User: A lysine on one strand of my target meets both backbone and acidic side chains of a nanobody. The target is a transcriptional coactivator p15 (PC4) C-terminal domain-containing protein from the PVC group.

Target sequence: MSKPEIVFKVGAVRAAVFRNIIEKNGKSISLPKVALEVRYKDKTGQWQGTNSLSLNDLPKAILALQKAYEYLMQHKEPQPKNSNAGNLYSPPK

Starting nanobody: EVQLVESGGGLVQPGGSLRLSCAASGRLFSLTTLAWYRQAPGKGRELVAGINQDDITDYADSVKGRFTISRDNAKNTLYLQMNSLRPEDTAVYYCAAVPAVLLGGPDFDESEFDYWGQGTLVTVSS

In silico complex, binder last:
């Protein structure tokens, strides 16, 4: 997937919001997804990500996910804005 | 998608002031983390100042007390007020952005920014 629409960060914990818009039965359907990641610096100084959360990561993840959910509820799928965005098509994977 | 255009650079005497502007496109400006970076000739790019969605700021030590970052969400514009300019402030200044809400405090690591302007040159005369 390309770039996230928006990211909610609490320290090293990230909740990244994505949307896939697909055509199903002639309708555009928004498929929002949230990717949860904890970032850390490895022994070589390079940033890495993990989906394993320590105890101290849990309250941060809860907050980040709550903010991501609130964002998605406030920013539901926008209607296509102009005529060239009528029936959008995403290739199947 | 965010497009960023800097302006306000120019030639100024030591001790003088300049105000840089960065006009941004996009609907999520108020939820965007923004920063100014600079690159002097022959040097790497370094953070000057950053500002998050709640106007929490951080500054490079070399500019604290002299530079002020701010933004105007109604105009989708980021600013850098530069006072007491010194010859070592001579650089190309870049506006940077990422749609990211920073809830645990500012993190203005250069690798986190996805969108960059073309830069504006500031020359502090000698």
């Amino acid at each position: 997937m390309s770039k996230p629409e928006i990211v909610f960060k609490v320290g090293a914990v990230r909740a990244a919001v994505f949307r896939n818009i697909i055509e199903k039965n002639g309708k555009s359907i928004s498929l929002p997804k949230v990717a949860l990641e904890v970032r850390y610096k490895d022994k070589t100084g390079q940033w890495q990500g993990t989906n394993s959360l320590s105890l101290n990561d849990l309250p941060k993840a809860i907050l980040a996910l709550q903010k991501a959910y609130e964002y998605l509820m406030q920013h539901k799928e926008p209607q296509p804005k102009n005529s060239n965005a009528g029936n959008l098509y995403s290739p199947p994977k | 998608e965010v497009q960023l255009v800097e302006s306000g650079g120019g030639l100024v005497q030591p001790g003088g002031s300049l105000r840089l502007s960065c006009a941004a496109s996009g609907r999520l400006f108020s939820l965007t983390t923004l920063a100014w970076y600079r690159q002097a000739p022959g040097k790497g790019r370094e953070l000057v100042a950053g500002i998050n969605q709640d106007d929490i700021t951080d500054y490079a030590d070399s500019v604290k007390g002299r530079f002020t970052i701010s933004r105007d969400n109604a105009k989708n514009t980021l600013y850098l007020q530069m006072n007491s300019l010194r010859p070592e402030d001579t650089a190309v200044y870049y506006c940077a952005a990422v749609p990211a809400v920073l809830l645990g405090g500012p993190d203005f690591d250069e690798s986190e920014f996805d969108y960059w302007g073309q830069g504006t040159l500031v020359t502090v005369s000698s």

How do they fit together?

Reply: That lysine is target Lys9. The binder's CDR3 loop pairs with the backbone of target Val7 and Lys9, while CDR1 rests against Glu5, Ile6 and Tyr71. Numbering is sequential along each chain, with no antibody scheme. All structures and binding effects here are predicted rather than measured.

User: Binder Leu103 pairs with the backbone of target Lys9 and packs against Val10, Leu63 and Lys67. Could Leu103 to Glu cost the binder some of its grip?

Reply: Yes, the predicted grip loosens, and no reliable pose emerges. A charged group probably suits this largely nonpolar patch poorly. The parent sequence, meaning the best design so far, stays unchanged.

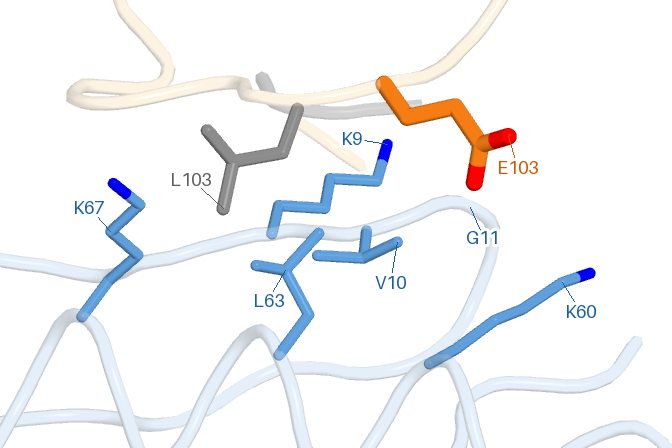
Leu103 to Glu, with the old side chain gray, the new one orange, and target residues including Val10, Leu63 and Lys67 blue. The close-ups each come from a single predicted structure, whose polar contacts are dashed; the text counts only contacts that most of the models share.

User: Binder Ala100 rests on target Val7. Should the Ala100 to Ser variant be considered a downgrade?

Reply: No, it is a predicted upgrade and becomes the parent sequence. Serine still rests on Val7. It stays small while adding a hydroxyl, but no new contact explains the gain.

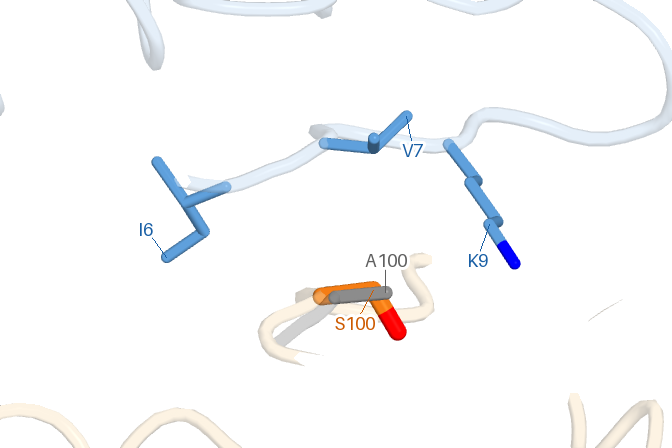
Ala100 to Ser beside target Ile6, Val7 and Lys9.

User: Binder Ser100 touches target Val7, Pro106 has no steady partner, and Asp114 packs against target Lys3 with a backbone hydrogen bond. Should I expect Ser100 to Ala, Pro106 to Gly and Asp114 to His together to leave binding intact, or change it?

Reply: Expect a large change for the worse. The variant cannot be placed with confidence. It undoes the helpful serine, but the loss cannot be assigned to any single substitution.

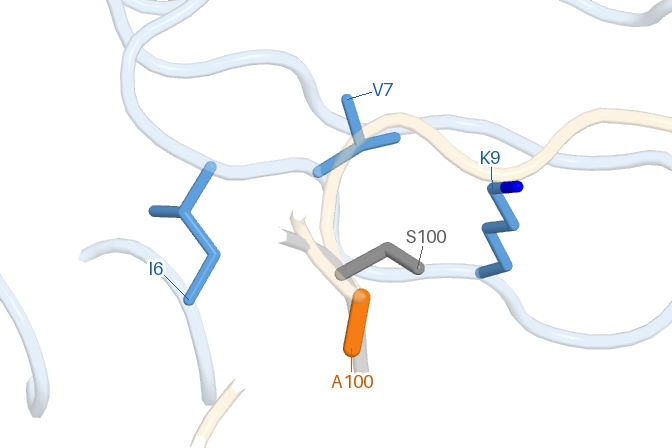
Ser100 to Ala, with the variant laid onto the earlier pose, near target Ile6, Val7 and Lys9.

User: Binder Leu102 lies against target Lys9. What does Leu102 to Asp do to the strength of the complex?

Reply: It strengthens the modelled complex, so Asp102 joins the parent sequence. The aspartate only grazes Lys9. An acid may suit these positively charged surroundings better than leucine, though no steady salt bridge appears.

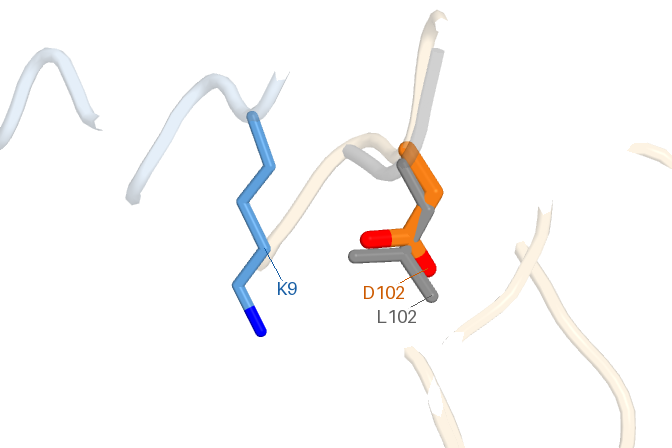
Leu102 to Asp beside target Lys9.

User: In CDR1, binder Leu28 packs against target Glu5 and Tyr71. Could Leu28 to Glu weaken the binder's hold?

Reply: Yes, the computed hold weakens. Glu28 finds no lasting partner, although binder Arg27 gains a hydrogen bond to the target's Glu5 backbone, and binder Asp109 packs against and hydrogen-bonds to target Trp47. Lost leucine packing, perhaps with repulsion from Glu5, seems to outweigh these gains.

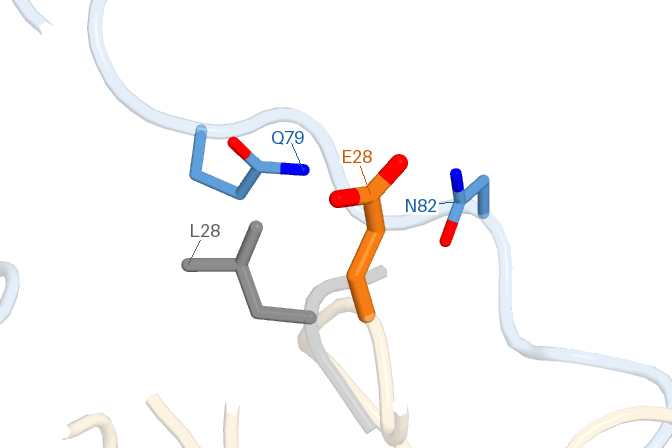
Leu28 to Glu, with the old binder laid onto the new pose, near target Gln79 and Asn82.

User: In the parent sequence, binder Arg27 forms a salt bridge with target Glu77. Is Arg27 to Ser a step down?

Reply: No, it is predicted to be essentially a lateral move, and Arg27 stays. Serine makes no persistent contact, which suggests the bridge contributes little, as is common for charge pairs exposed to water.

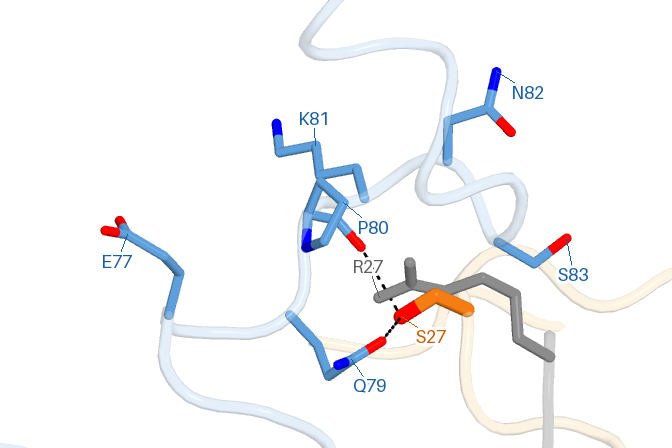
Arg27 to Ser near target Glu77 and the stretch from Gln79 to Ser83.

User: Binder Val101 pairs with the backbone of target Val7 and Lys9 and leans on Phe8. Will Val101 to Gly leave binding intact?

Reply: No, predicted binding becomes far worse, with no dependable pose. Glycine removes the side chain that meets Phe8 and frees the backbone, whereas branched valine favors the extended shape that strand pairing needs. Both effects probably matter.

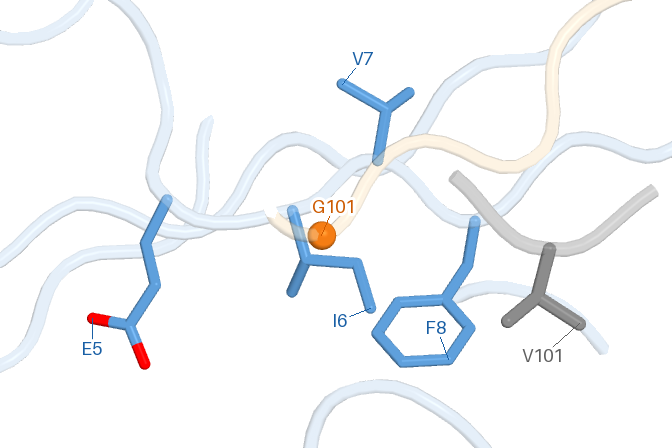
Val101 to Gly, with the variant laid onto the earlier pose, beside target Glu5, Ile6, Val7 and Phe8.

User: Binder Glu112 forms salt bridges with target Lys9 and Arg14. How does Glu112 to Gln affect the strength of the complex?

Reply: Nothing notable happens to the computed strength, and Glu112 is retained. Gln112 hydrogen-bonds to Lys9, and binder Asp107 picks up a salt bridge with that lysine. Binder Ser100 also trades packing against target Val7 for a hydrogen bond to its backbone. These adjustments may offset the missing charge.

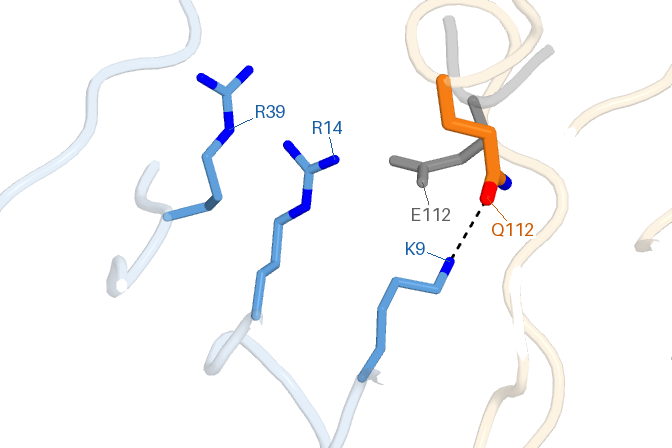
Glu112 to Gln among target Lys9, Arg14 and Arg39.

User: Back at binder Leu28, which sits against target Glu5 and Tyr71, could Leu28 to Ile cost some grip?

Reply: Yes, the modelled grip loosens. Isoleucine loses those contacts and merely brushes target His75. Since glutamate also does worse here, leucine's shape probably matters in this parent sequence, beyond simply being nonpolar.

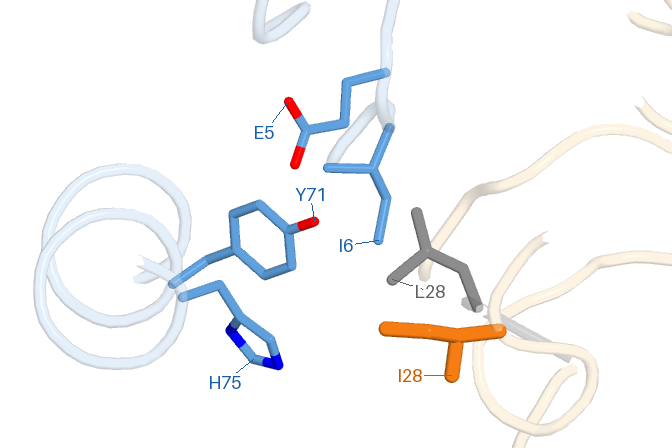
Leu28 to Ile near target Glu5, Ile6, Tyr71 and His75.

User: Binder Leu31 touches target Ile6 and Tyr71, Val101 runs along Val7, Phe8 and Lys9, and Asp114 meets Lys3. Is a variant combining Leu31 to Val, Val101 to Asn and Asp114 to Asn a downgrade?

Reply: Yes, a large predicted downgrade, and its placement is uncertain. Losing Val101 is a plausible cause given the glycine result, but this variant cannot separate the substitutions.

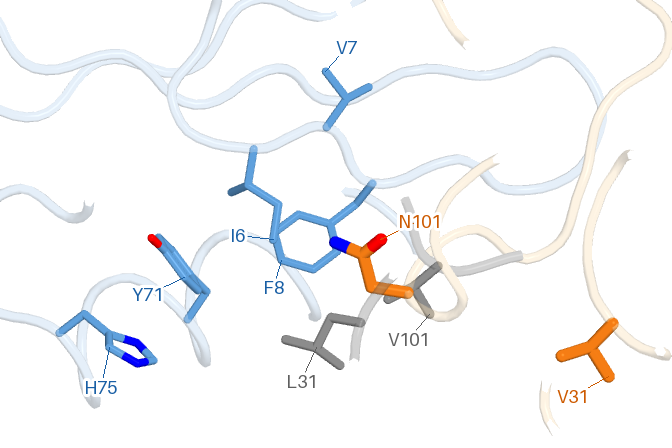
Val101 to Asn and Leu31 to Val near target Ile6, Val7, Phe8, Tyr71 and His75.

User: Binder Ser100 sits against target Val7. Should I expect Ser100 to Pro to preserve binding or change it?

Reply: Expect it to become much worse, with no trustworthy pose. Alanine and serine both fit here, but proline's ring restricts the backbone and removes its amide hydrogen. That likely distorts the pairing made by its binder neighbors, Pro99 and Val101.

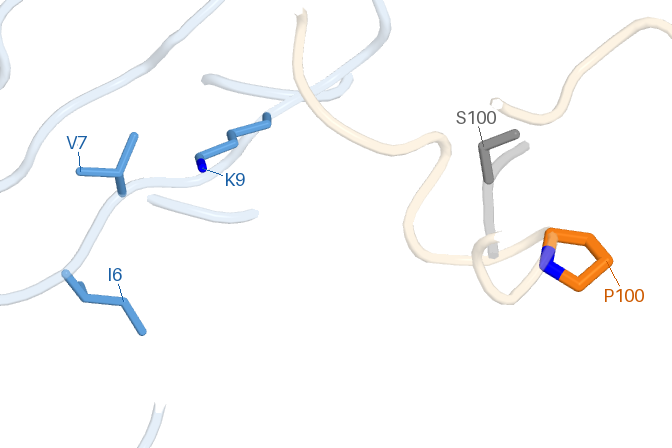
Ser100 to Pro beside target Ile6, Val7 and Lys9.

User: Binder Leu103 covers target Val10, Leu63 and Lys67 while pairing with Lys9. What does Leu103 to Asp do to the complex?

Reply: It weakens the predicted complex. Aspartate keeps the backbone bond and the Lys67 packing, and even forms a salt bridge with Lys67, but it loses Val10 and Leu63. As with glutamate, charge appears to be a poor exchange for nonpolar contact.

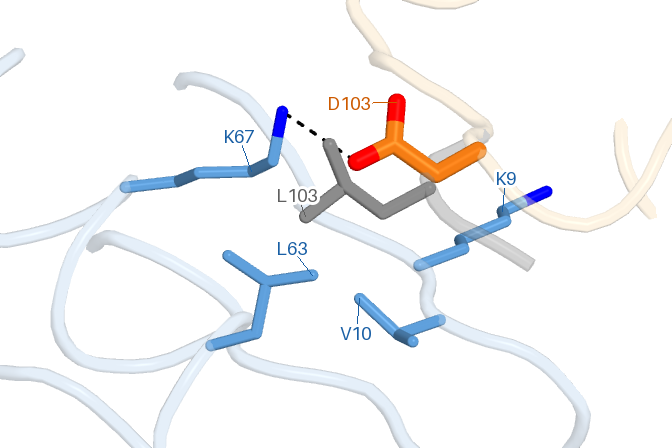
Leu103 to Asp among target Lys9, Val10, Leu63 and Lys67.

User: Binder Pro99 rests on target Ile6 and bonds to the Val7 backbone. Could Pro99 to Asn loosen the grip?

Reply: Yes, the computed grip slackens. Asparagine keeps those contacts and adds a hydrogen bond to the target's Glu5 backbone, while binder Ser100 gives up its Val7 packing and hydrogen-bonds to target Lys9. The contacts do not clearly explain the loss; proline's rigidity may help hold the loop in shape.

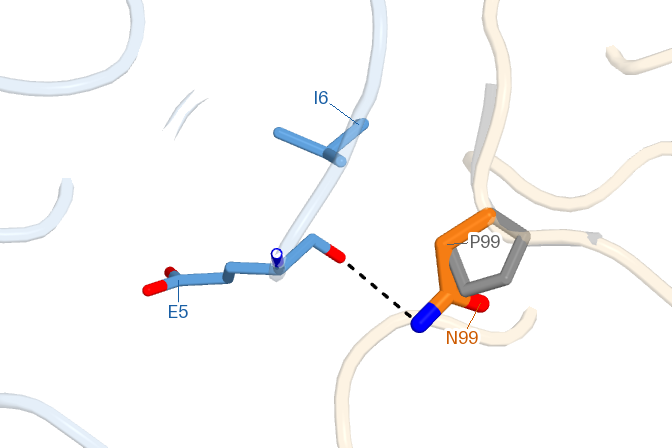
Pro99 to Asn beside target Glu5 and Ile6.

User: Binder Pro106 has no stable contact, Asp107 grazes target Arg14, and Asp114 has its packing and backbone hydrogen bond with Lys3. Should Pro106 to Gly, Asp107 to Asn and Asp114 to Tyr together count as a downgrade?

Reply: No, they are a predicted upgrade, and all enter the parent sequence. Tyr114 lies against target Lys3 and Pro4. Gly106 lightly touches target Gly11 and Arg14, and Asn107 skims Lys9, Arg14 and Trp47.

Elsewhere, binder Gly104 gains a backbone bond with target Gly11, binder Asp109 packs against Trp47, and binder Ser111 hydrogen-bonds to Arg39, while binder Leu28 and Leu31 leave target Tyr71. CDR3 may be settling more fully onto the target, but no single substitution can take the credit.

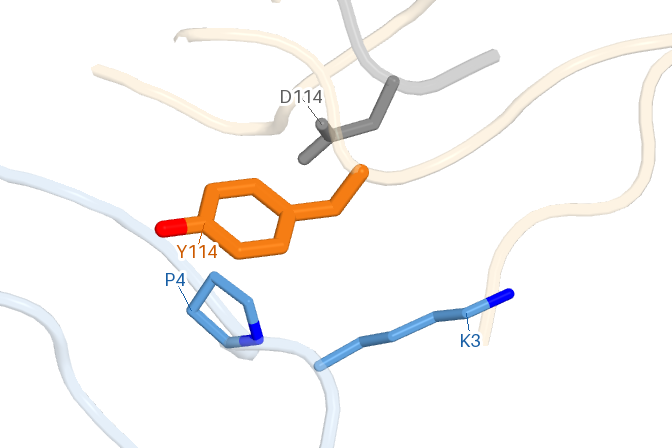
Asp114 to Tyr beside target Lys3 and Pro4.

User: Binder Asp58, in CDR2, has no regular contact with the target. Will Asp58 to Asn leave binding intact or change it?

Reply: It leaves predicted binding intact and is not carried forward. Asparagine finds no partner either, presumably because this position lies outside the interface.

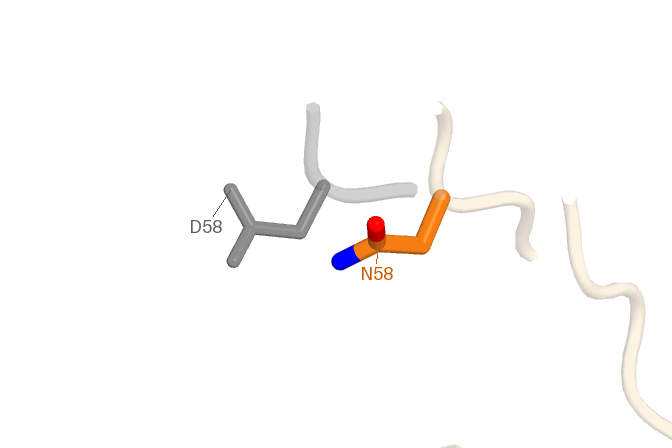
Asp58 to Asn, with no target residue close enough to be drawn.

User: Binder Leu103 still pairs with target Lys9 and nestles against Val10, Leu63 and Lys67. What does Leu103 to Lys do to the strength of the complex?

Reply: It greatly weakens the modelled complex. Lysine keeps the Lys9 backbone bond and Val10 contact but loses Leu63 and Lys67. Binder Asp102 now packs against Lys9, while binder Gly104 loses its bond to target Gly11. Lost nonpolar packing is again the likely cause, perhaps compounded by repulsion from Lys67.

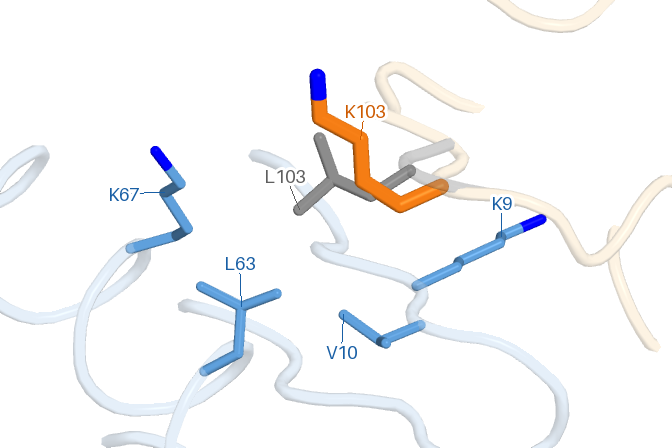
Leu103 to Lys among target Lys9, Val10, Leu63 and Lys67.

User: Which design comes out best overall?

Reply: The one carrying Ala100 to Ser, Leu102 to Asp, Pro106 to Gly, Asp107 to Asn and Asp114 to Tyr. It is predicted to bind far better than the starting nanobody, with a confidently modelled interface.

Final sequence: EVQLVESGGGLVQPGGSLRLSCAASGRLFSLTTLAWYRQAPGKGRELVAGINQDDITDYADSVKGRFTISRDNAKNTLYLQMNSLRPEDTAVYYCAAVPSVDLGGGNFDESEFYYWGQGTLVTVSS

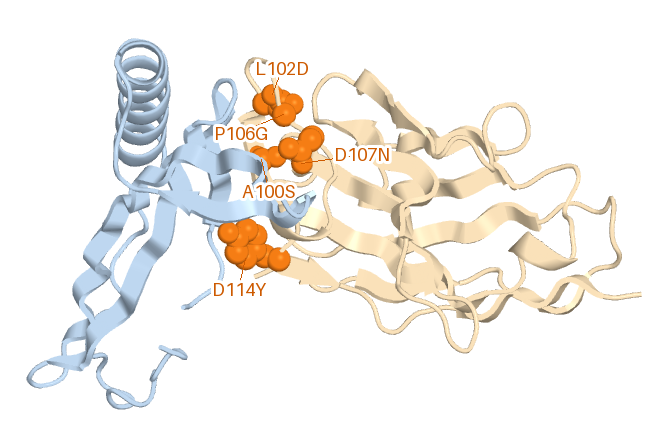
The whole final complex, with the target pale blue, the binder pale orange, and side chains that differ from the start as orange spheres.

User: So what does this target want from a binder?

Reply: The predictions favor a CDR3 that pairs with the target's backbone at Val7, Lys9 and Gly11. On the binder, that means rigid Pro99 against target Ile6, small Ser100 over Val7, branched Val101 against Phe8, and nonpolar Leu103 on the patch of Val10, Leu63 and Lys67, with Gly104 extending the pairing.

Around that core, they favor aspartate over leucine at binder position 102, and Gly106, Asn107 and Tyr114 as a set. Binder Tyr114 and Tyr115 cover target Lys3 and Pro4. Binder Glu112 bridges to target Lys9, Arg14 and Arg39, although glutamine does about as well in an earlier parent sequence.

They disfavor either charge at binder position 103, glycine at 101, proline at 100 and asparagine at 99. Leucine also beats glutamate and isoleucine at 28, though it has no steady contact in the final complex. An added salt bridge or hydrogen bond is not expected to make up for losing the core's shape and nonpolar packing.